# Side-chain swaps in a minibinder against ribonuclease VapC

Our target is the bacterial ribonuclease VapC.

Target sequence: MLYIDTSALLPYYRQEPASQQVQALFSAQRSPVLISRLTKLELASALARWVRTGELSEVQANRIEAAFNEDCDEGRFIVKALTGQQFERANHWLLTRKTALRSLNALHLACAAGNEAILVTGDEALFKAAEFLGLRVRWP

Starting minibinder: SREELRAITSDFEKVASALEEQRREIIAAAGQKSPEETAAELENVRRFMKFAVARQKLHLSLALS

A model of the two together, with the target as the first chain:
Amino acid sequence: MLYIDTSALLPYYRQEPASQQVQALFSAQRSPVLISRLTKLELASALARWVRTGELSEVQANRIEAAFNEDCDEGRFIVKALTGQQFERANHWLLTRKTALRSLNALHLACAAGNEAILVTGDEALFKAAEFLGLRVRWP
Amino acid sequence: SREELRAITSDFEKVASALEEQRREIIAAAGQKSPEETAAELENVRRFMKFAVARQKLHLSLALS
């Protein structure tokens, strides 16, 4: 079972060098991959930034948003809510100050671990933190 | 760009080929499973092909806009 953080999800919607690997990874699974409710928020944030910087038009951003919503409606992903226990676990990791995690990264890691999933991330700080904590992680 | 369009096509072809290989593996193992289990696995391959086609269509629309 794979959990996909936002950094590993974005190449699925916007063509970049990692797009092939991400698509292949998702299609190799026998079931839909996991994402969290954070993913919708972070995608919205990325789209807003890309429009603001001129990297995407409003029409292009709307197409990506619509594609993501359709994928969720069609069961491309299993969408997980975060639990209170996962928030507490993420908070504990941040308070020990042994990693370079930021808050959203810590929530992704806690969600992956709480669902007994392998975290897939393109974020180096998140990858290294997962390794340090003995949690299962891979590159996309 | 022309390079981007080629990458989109190549990415789709690789995914489609991997899904066809999965289909063949499921059929080859069908005698070791119930007909219901085999049918469910084949339906998953069909759904994943639909998702791959939809992803190619999205990437093409973004590249051509």
């Amino acid at each position: 079972m794979l959990y996909i953080d936002t950094s590993a999800l974005l190449p699925y919607y916007r063509q970049e060098p990692a797009s092939q690997q991400v698509q292949a990874l998702f299609s190799a699974q026998r079931s839909p991959v996991l994402i969290s409710r954070l993913t919708k928020l972070e995608l919205a944030s990325a789209l807003a930034r890309w429009v603001r910087t001129g990297e995407l038009s409003e029409v292009q951003a709307n197409r990506i948003e619509a594609a993501f919503n359709e994928d969720c409606d069609e069961g491309r992903f299993i969408v997980k809510a975060l639990t209170g226990q996962q928030f507490e676990r993420a908070n504990h990791w941040l308070l020990t100050r042994k990693t370079a995690l930021r808050s959203l990264n810590a929530l992704h890691l806690a969600c992956a671990a709480g669902n007994e999933a392998i975290l897939v991330t393109g974020d180096e700080a998140l990858f290294k933190a997962a390794e340090f904590l003995g949690l299962r992680v891979r590159w996309p | 760009s022309r390079e981007e369009l080629r990458a989109i096509t190549s990415d789709f072809e690789k995914v489609a080929s991997a899904l066809e290989e999965q289909r063949r593996e499921i059929i080859a193992a069908a005698g070791q499973k119930s007909p219901e289990e085999t049918a469910a696995e084949l339906e998953n391959v069909r759904r994943f092909m639909k998702f791959a086609v939809a992803r190619q269509k999205l990437h093409l629309s973004l590249a051509l806009s």

Every structure and every verdict on binding here comes from computation, and none from experiment.

## Round 1: Asp11→Tyr + Phe51→Asp + Ser61→Asn

If we test Asp11→Tyr + Phe51→Asp + Ser61→Asn, it should come out far behind the starting design, our current lead. In that binder, Asp11 hydrogen-bonds to target Gln15, Phe51 rests on target Glu74 and Arg76, and the Ser61 backbone bonds to target Arg63. The variant has no reliable placement on the target. An acid beside target Glu74 is a plausible culprit, but we cannot separate the swaps.

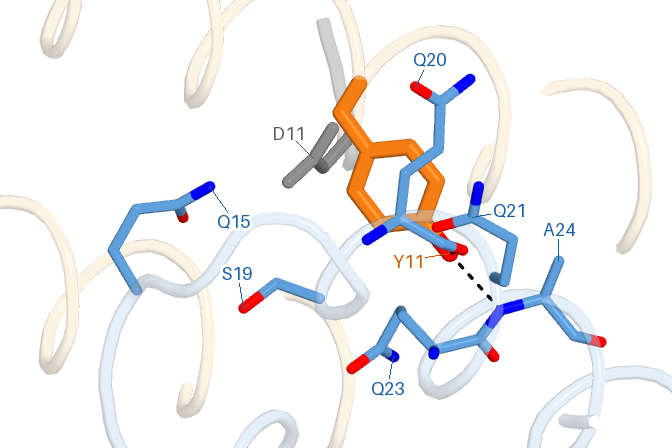
Asp11→Tyr is shown with the old side chain in gray, the new one in orange, and target residues including Gln15 and Gln20 in blue. These views use one predicted model apiece and draw its polar contacts as dashes; a bond that most other predictions lack is treated as absent in the text.

## Round 2: Arg55→Thr

Against the target, the Arg55→Thr form is predicted to perform far worse than the current lead. Arg55, on the binder's second helix, lies against target Tyr12 and Tyr13 and forms a salt bridge with target Asp71. With threonine, no convincing complex emerges. A short, neutral side chain presumably supplies neither the reach nor the charge this site calls for.

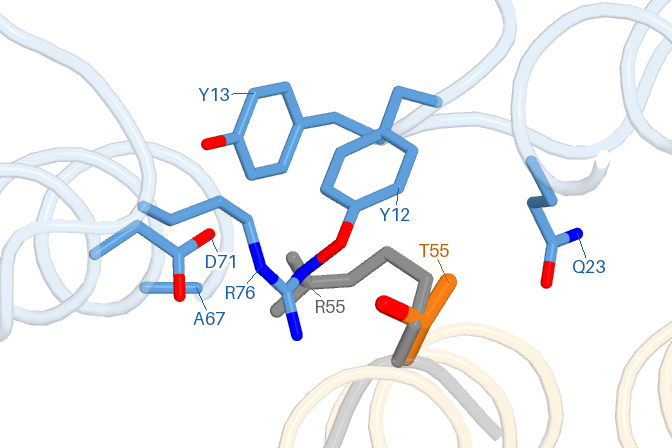
Here is Arg55→Thr beside target Tyr12, Tyr13 and Asp71.

## Round 3: Leu19→Gln + Leu58→Asn + Ser61→Tyr

The prediction places Leu19→Gln + Leu58→Asn + Ser61→Tyr far below the current lead. Beforehand, binder Leu19 touches target Ser27, binder Leu58 nestles among target Tyr13, Arg63 and Ala67, and binder Ser61 bonds to that same arginine through its backbone. Afterward, the binding arrangement is uncertain. Making the leucines polar may cost hydrophobic packing, though the bulky tyrosine could contribute too.

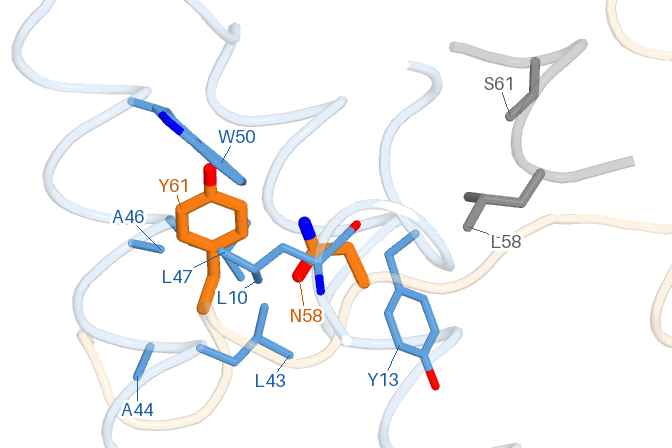
Leu58→Asn + Ser61→Tyr is laid onto the earlier design's pose, with target Leu10, Tyr13, Leu47 and Trp50 among the residues drawn.

## Round 4: Gln22→Val + Phe51→Arg + Ser65→Asn

For Gln22→Val + Phe51→Arg + Ser65→Asn, predicted binding deteriorates sharply. Valine cannot keep binder Gln22's hydrogen bond to the target's Ser27 backbone, and asparagine at the binder's tail drops the bond to target Gln60. The new Arg51 still contacts target Arg76, but now positive charge meets positive charge. Repulsion and lost bonds probably share the blame.

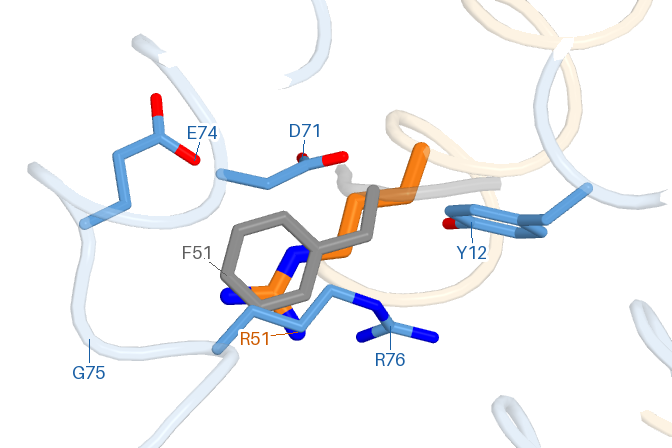
Phe51→Arg appears with target Glu74, Gly75 and Arg76.

## Round 5: Leu62→Ile

Put Leu62→Ile to the test, and it should finish about level with the current lead. Near the end of the binder's second helix, either residue sits against target Gln60 and Ile64 and makes a backbone hydrogen bond to that glutamine. The site seems to accept either branching pattern in a hydrophobic side chain of this size. We keep leucine.

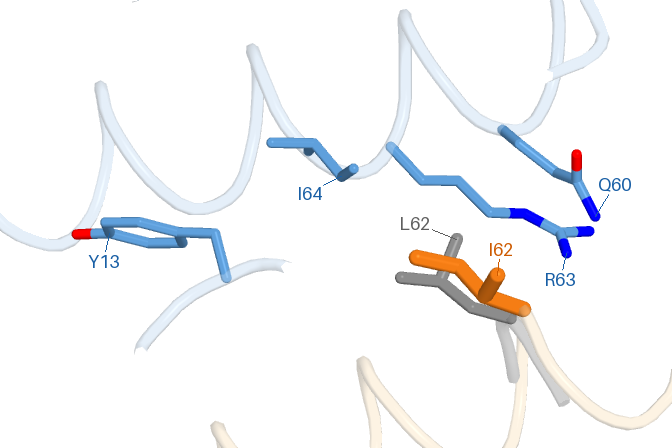
We see Leu62→Ile next to target Gln60, Arg63 and Ile64.

## Round 6: Ile8→Phe + Leu19→Phe

We expect the Ile8→Phe + Leu19→Phe form to perform worse than the current lead. On the binder's first helix, Phe19 keeps leucine's contact with target Ser27, but Phe8 loses isoleucine's contact with target Gln15. Nearby, binder Asp11 and Lys14 also let go of the target. The larger rings may unsettle how this helix sits, though we cannot say which matters more.

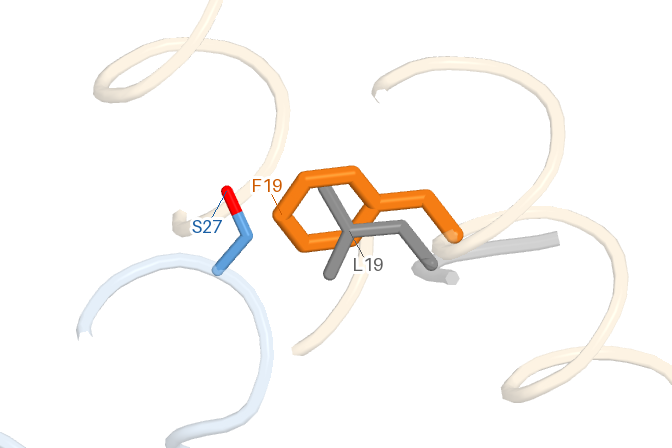
Leu19→Phe is drawn beside target Ser27.

## Round 7: His59→Asp

Computation puts His59→Asp far below the current lead. The binder's His59 hydrogen-bonds to the target's Tyr12 backbone and to target Gln15, which it also leans against. With aspartate, we get no dependable model of the complex. Histidine can donate a hydrogen bond to a backbone carbonyl and a charged carboxylate cannot, which may explain the loss.

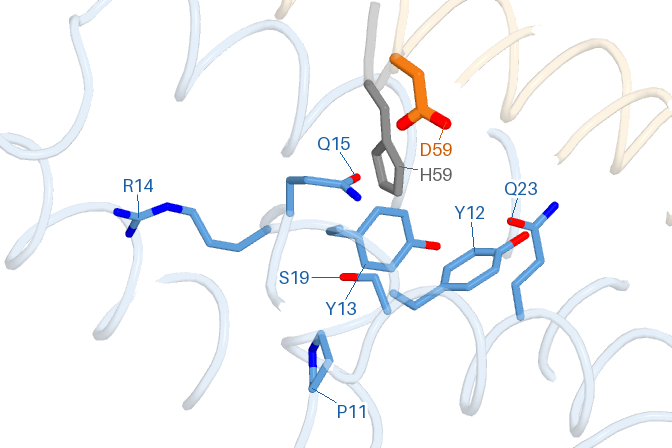
This view shows His59→Asp with target Tyr12, Tyr13, Arg14 and Gln15.

## Round 8: Leu19→Gly

With Leu19→Gly, binding is expected to weaken greatly. Removing the side chain ends its contact with target Ser27, and binder Gln22 loses its bond to that serine's backbone. These are modest changes for such a large effect. Glycine is also a poor helix former, so part of the cost may lie in the stability of the binder's first helix.

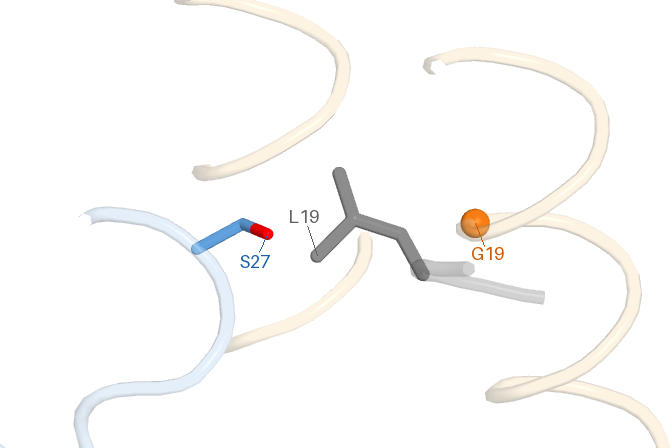
Here is Leu19→Gly opposite target Ser27.

## Round 9: Gln22→Asn + Glu41→Trp + Phe51→Asp

If tested, Gln22→Asn + Glu41→Trp + Phe51→Asp should trail the current lead by a wide margin. Originally, binder Gln22 reaches the target's Ser27 backbone, Glu41 grazes target Arg30, and Phe51 covers target Glu74 and Arg76. The variant cannot be positioned with confidence. Once again a charge at binder position 51 accompanies a steep fall, and once again other swaps cloud the cause.

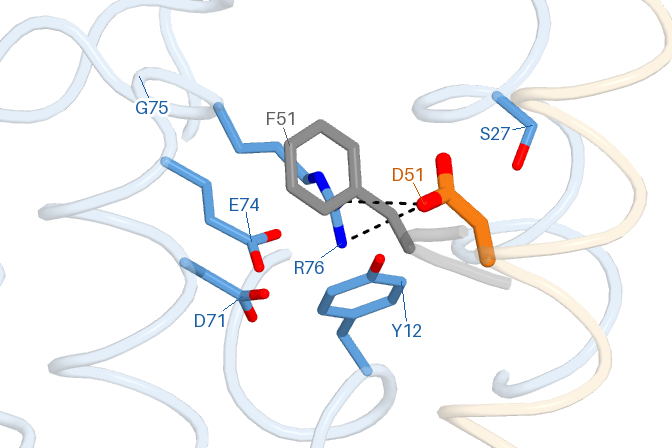
Phe51→Asp is pictured with target Asp71, Glu74 and Arg76.

## Round 10: Ile8→Tyr + Phe48→Asn

Against the target, Ile8→Tyr + Phe48→Asn is predicted to outperform the current lead. Binder Tyr8 keeps the contact with target Gln15 and adds a hydrogen bond to its backbone. Where binder Phe48 simply rests on target Ser27 and Ser31, asparagine bonds to target Arg76 and to the backbone of target Ser27 and Gln29.

An amide plausibly suits this polar patch, although neither swap is tested alone here. Binder Asp11, Leu19 and Gln22 give up contacts, but the gain survives, and we carry both swaps forward.

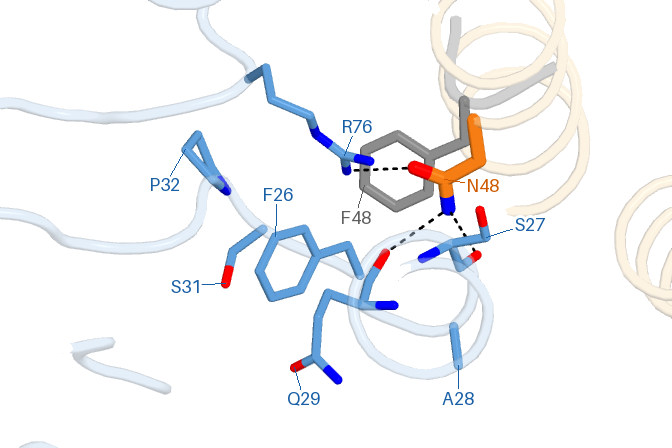
We see Phe48→Asn among target Ser27, Gln29, Ser31 and Arg76.

## Round 11: Lys14→Glu + Leu62→Ala + Ser65→Gln

The calculation ranks Lys14→Glu + Leu62→Ala + Ser65→Gln far below the current lead. Binder Glu14 gains a hydrogen bond to target Gln20, which lysine only brushes. But alanine gives up leucine's packing against target Gln60 and Ile64, and the binder's C-terminal end loses its bonds to target Gln60 and Arg63. Loosening that end probably outweighs the new bond.

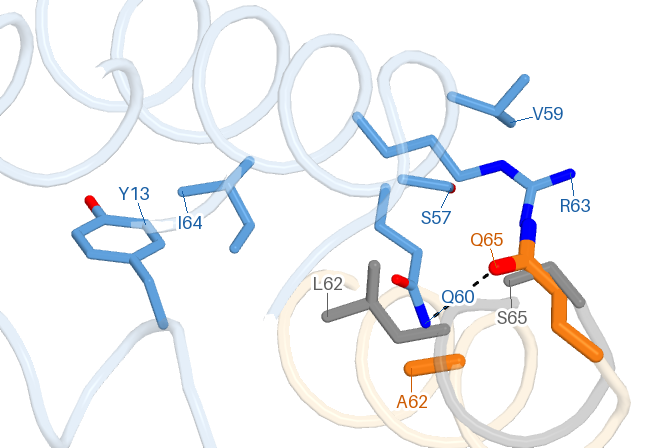
Leu62→Ala + Ser65→Gln appears with target Gln60, Arg63 and Ile64.

## Round 12: Lys14→Tyr + Phe51→Trp

For Lys14→Tyr + Phe51→Trp, modelled binding stays about the same. Binder Tyr14 settles against target Gln20 and Ala24, while Trp51 keeps target Arg76 and trades Glu74 for its neighbor Gly75. Meanwhile, binder Asn48 loses its bonds to the target backbone. Gains and losses may cancel, and we keep neither swap.

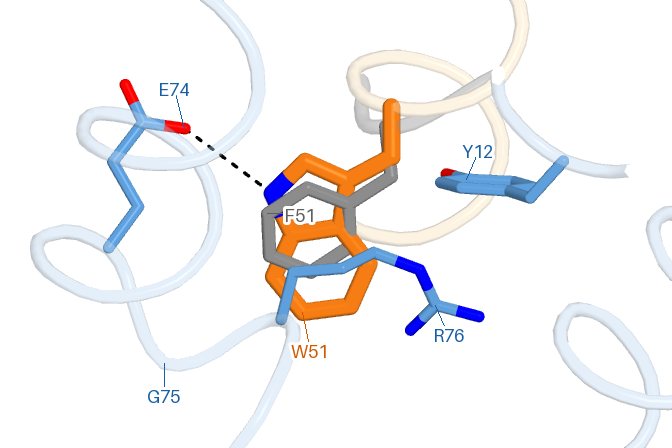
Phe51→Trp is shown beside target Glu74, Gly75 and Arg76.

## Round 13: Asp11→Pro + Arg47→Ile + Leu58→His

In a test, Asp11→Pro + Arg47→Ile + Leu58→His should come out behind the current lead. Binder His58 stays against target Tyr13 and Ala67 and adds a bond to the tyrosine's backbone. However, isoleucine forfeits binder Arg47's bond to the target's Gly75 backbone. Binder Pro11 still touches target Gln20, but proline tends to distort helices, so either of these last swaps could be responsible.

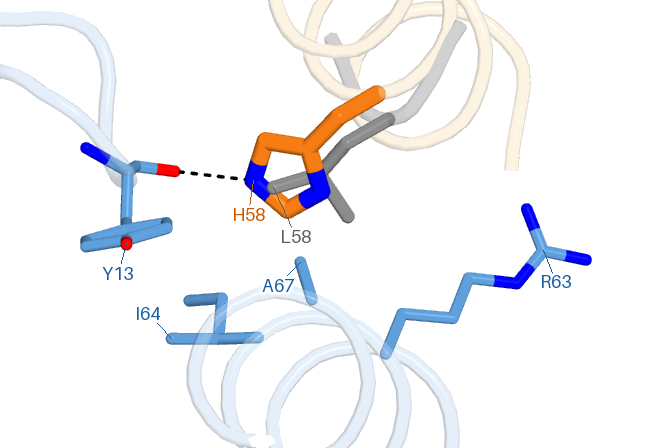
Here is Leu58→His among target Tyr13, Arg63, Ile64 and Ala67.

## Round 14: Lys14→Ser + Val15→Ser + Arg47→Leu

The Lys14→Ser + Val15→Ser + Arg47→Leu form is computed to fare worse than the current lead. Binder position 14 has little contact to lose, but Ser15 only skims target Gln23, where valine sits snugly. Leucine, like isoleucine, cannot replace binder Arg47's bond to the target's Gly75 backbone. That repetition suggests the arginine is useful, without isolating it.

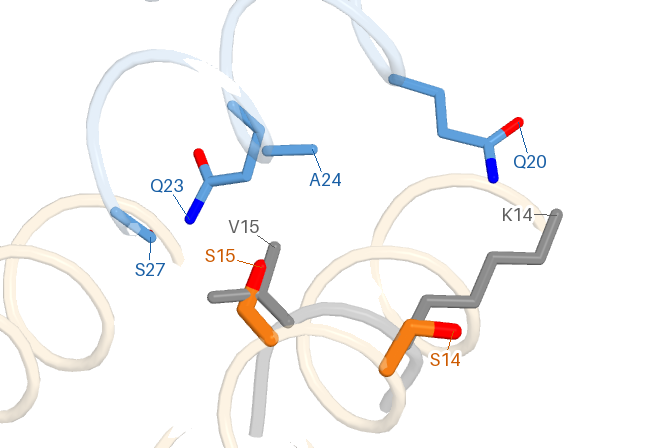
Val15→Ser + Lys14→Ser is drawn with target Gln20, Gln23, Ala24 and Ser27.

## Round 15: Asp11→Asn + Gln22→Arg + Asn48→Gln

The prediction places Asp11→Asn + Gln22→Arg + Asn48→Gln above the current lead. Binder Asn11 preserves the contact with target Gln20. Binder Gln48 keeps the bonds to target Arg76 and the Gln29 backbone, though it loses the one to target Ser27.

At binder position 22, arginine turns a glancing contact into a hydrogen bond to the target's Ala28 backbone. Its reach may help despite the like charge of target Arg30 nearby, but the credit belongs to the set, and we carry all three forward.

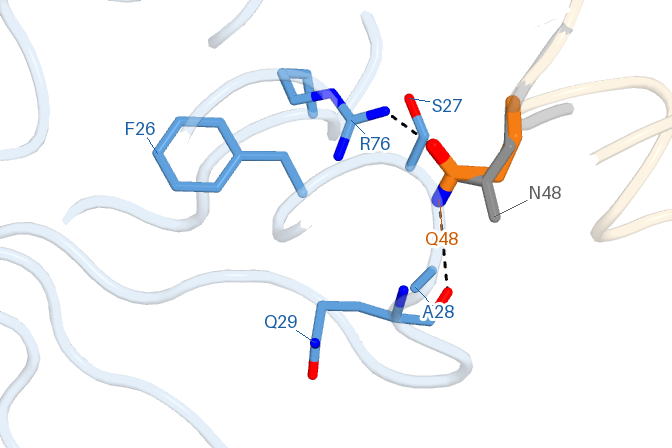
We see Asn48→Gln with target Ser27, Gln29 and Arg76.

## Round 16: Lys50→His

With Lys50→His, predicted binding is essentially unchanged. The binder's Lys50 forms a salt bridge with target Glu74, and histidine replaces it with a hydrogen bond to the same residue. A polar partner seems sufficient here, even without a full positive charge. Lysine stays.

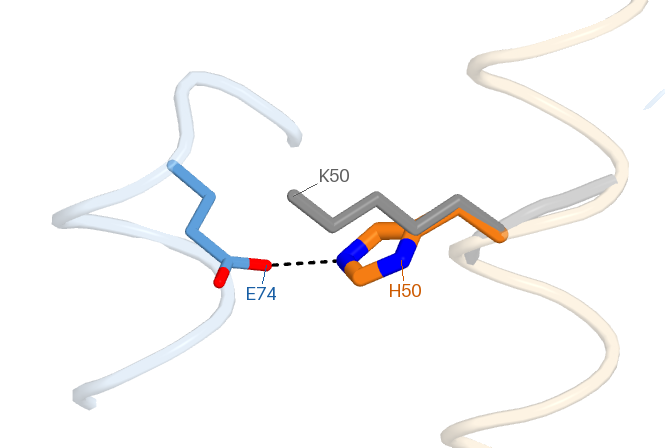
This view shows Lys50→His beside target Glu74.

## Round 17: Ala7→Ile + Leu19→Gly + Glu41→Lys

If we try Ala7→Ile + Leu19→Gly + Glu41→Lys, it should land far behind the current lead. Binder Glu41 now forms a salt bridge with target Arg30, and lysine puts a like charge there instead. Binder Ala7 and Leu19 have only marginal contacts to lose, yet the first helix sheds interactions with target Gln15, Gln20 and Gln23. Charge repulsion and a helix loosened by glycine are both reasonable suspects.

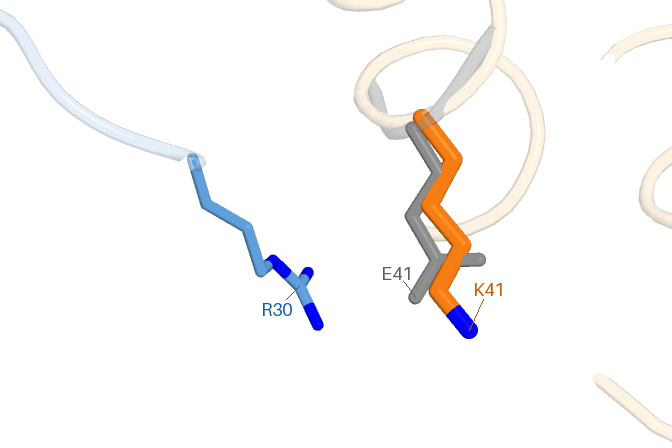
Glu41→Lys is pictured with target Arg30.

## Round 18: Tyr8→Ile

Against the target, the Tyr8→Ile form is expected to perform better than the current lead. Restoring the binder's original isoleucine sacrifices the bond to the target's Gln15 backbone but keeps the packing there. Binder Glu4 now touches that glutamine, Asn11 hydrogen-bonds to it, and Arg55 picks up target Gln23.

The smaller side chain may let its neighbors settle in, and we keep it. This also hints that position 48 drives the gain in round 10, although the surrounding sequence differs.

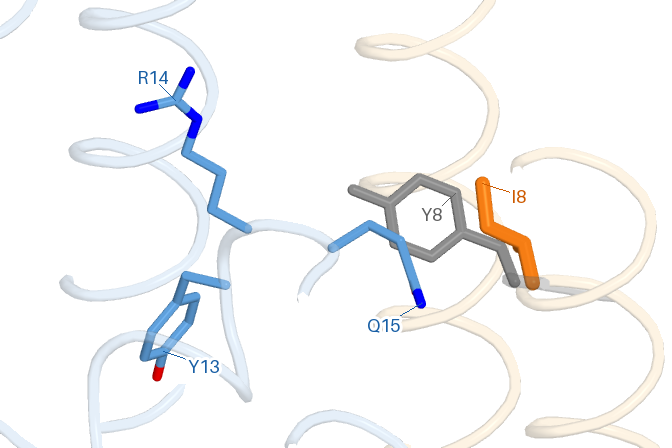
Here is Tyr8→Ile beside target Tyr13, Arg14 and Gln15.

## Asp11→Asn + Gln22→Arg + Phe48→Gln, taken together

The best design overall is the one from round 18. It differs from the start by these three swaps and is predicted to bind far better, with a confidently modelled interface.

Its sequence: SREELRAITSNFEKVASALEERRREIIAAAGQKSPEETAAELENVRRQMKFAVARQKLHLSLALS

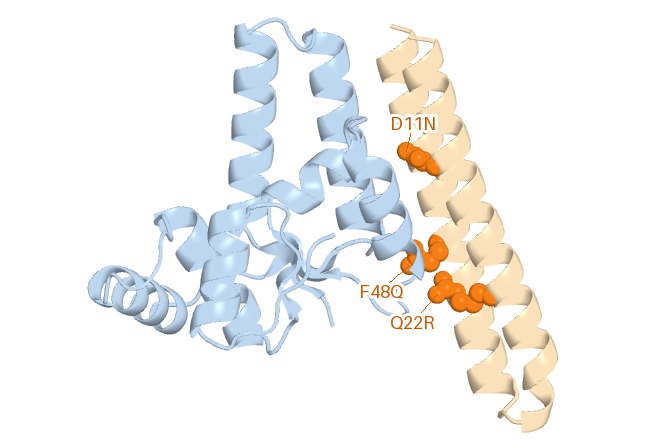
The whole complex shows the target in pale blue, the binder in pale orange, and the side chains that differ from the start as orange spheres.

So what does VapC want from a binder? On the second helix, the predictions favor a long, positive Arg55 for target Asp71 and the neighboring tyrosines, and a hydrogen-bonding His59 for target Tyr12 and Gln15. Single swaps support both. Combined swaps point, less firmly, to an aromatic ring at binder position 51, leucine at 58 and arginine at 47. Position 62 takes leucine or isoleucine, and 50 takes lysine or histidine.

Around target Ser27 to Arg30, the favored designs offer hydrogen bonds to the backbone, from an amide at binder position 48 and arginine at 22. On the first helix, they have Ile8 and Asn11 against target Gln15, Val15 against target Gln23, and Leu19, perhaps partly to support the helix.

The predictions argue most directly against threonine at binder position 55, aspartate at 59 and glycine at 19. More tentatively, they favor avoiding either charge at 51, lysine at 41, proline at 11 and a small side chain at 62.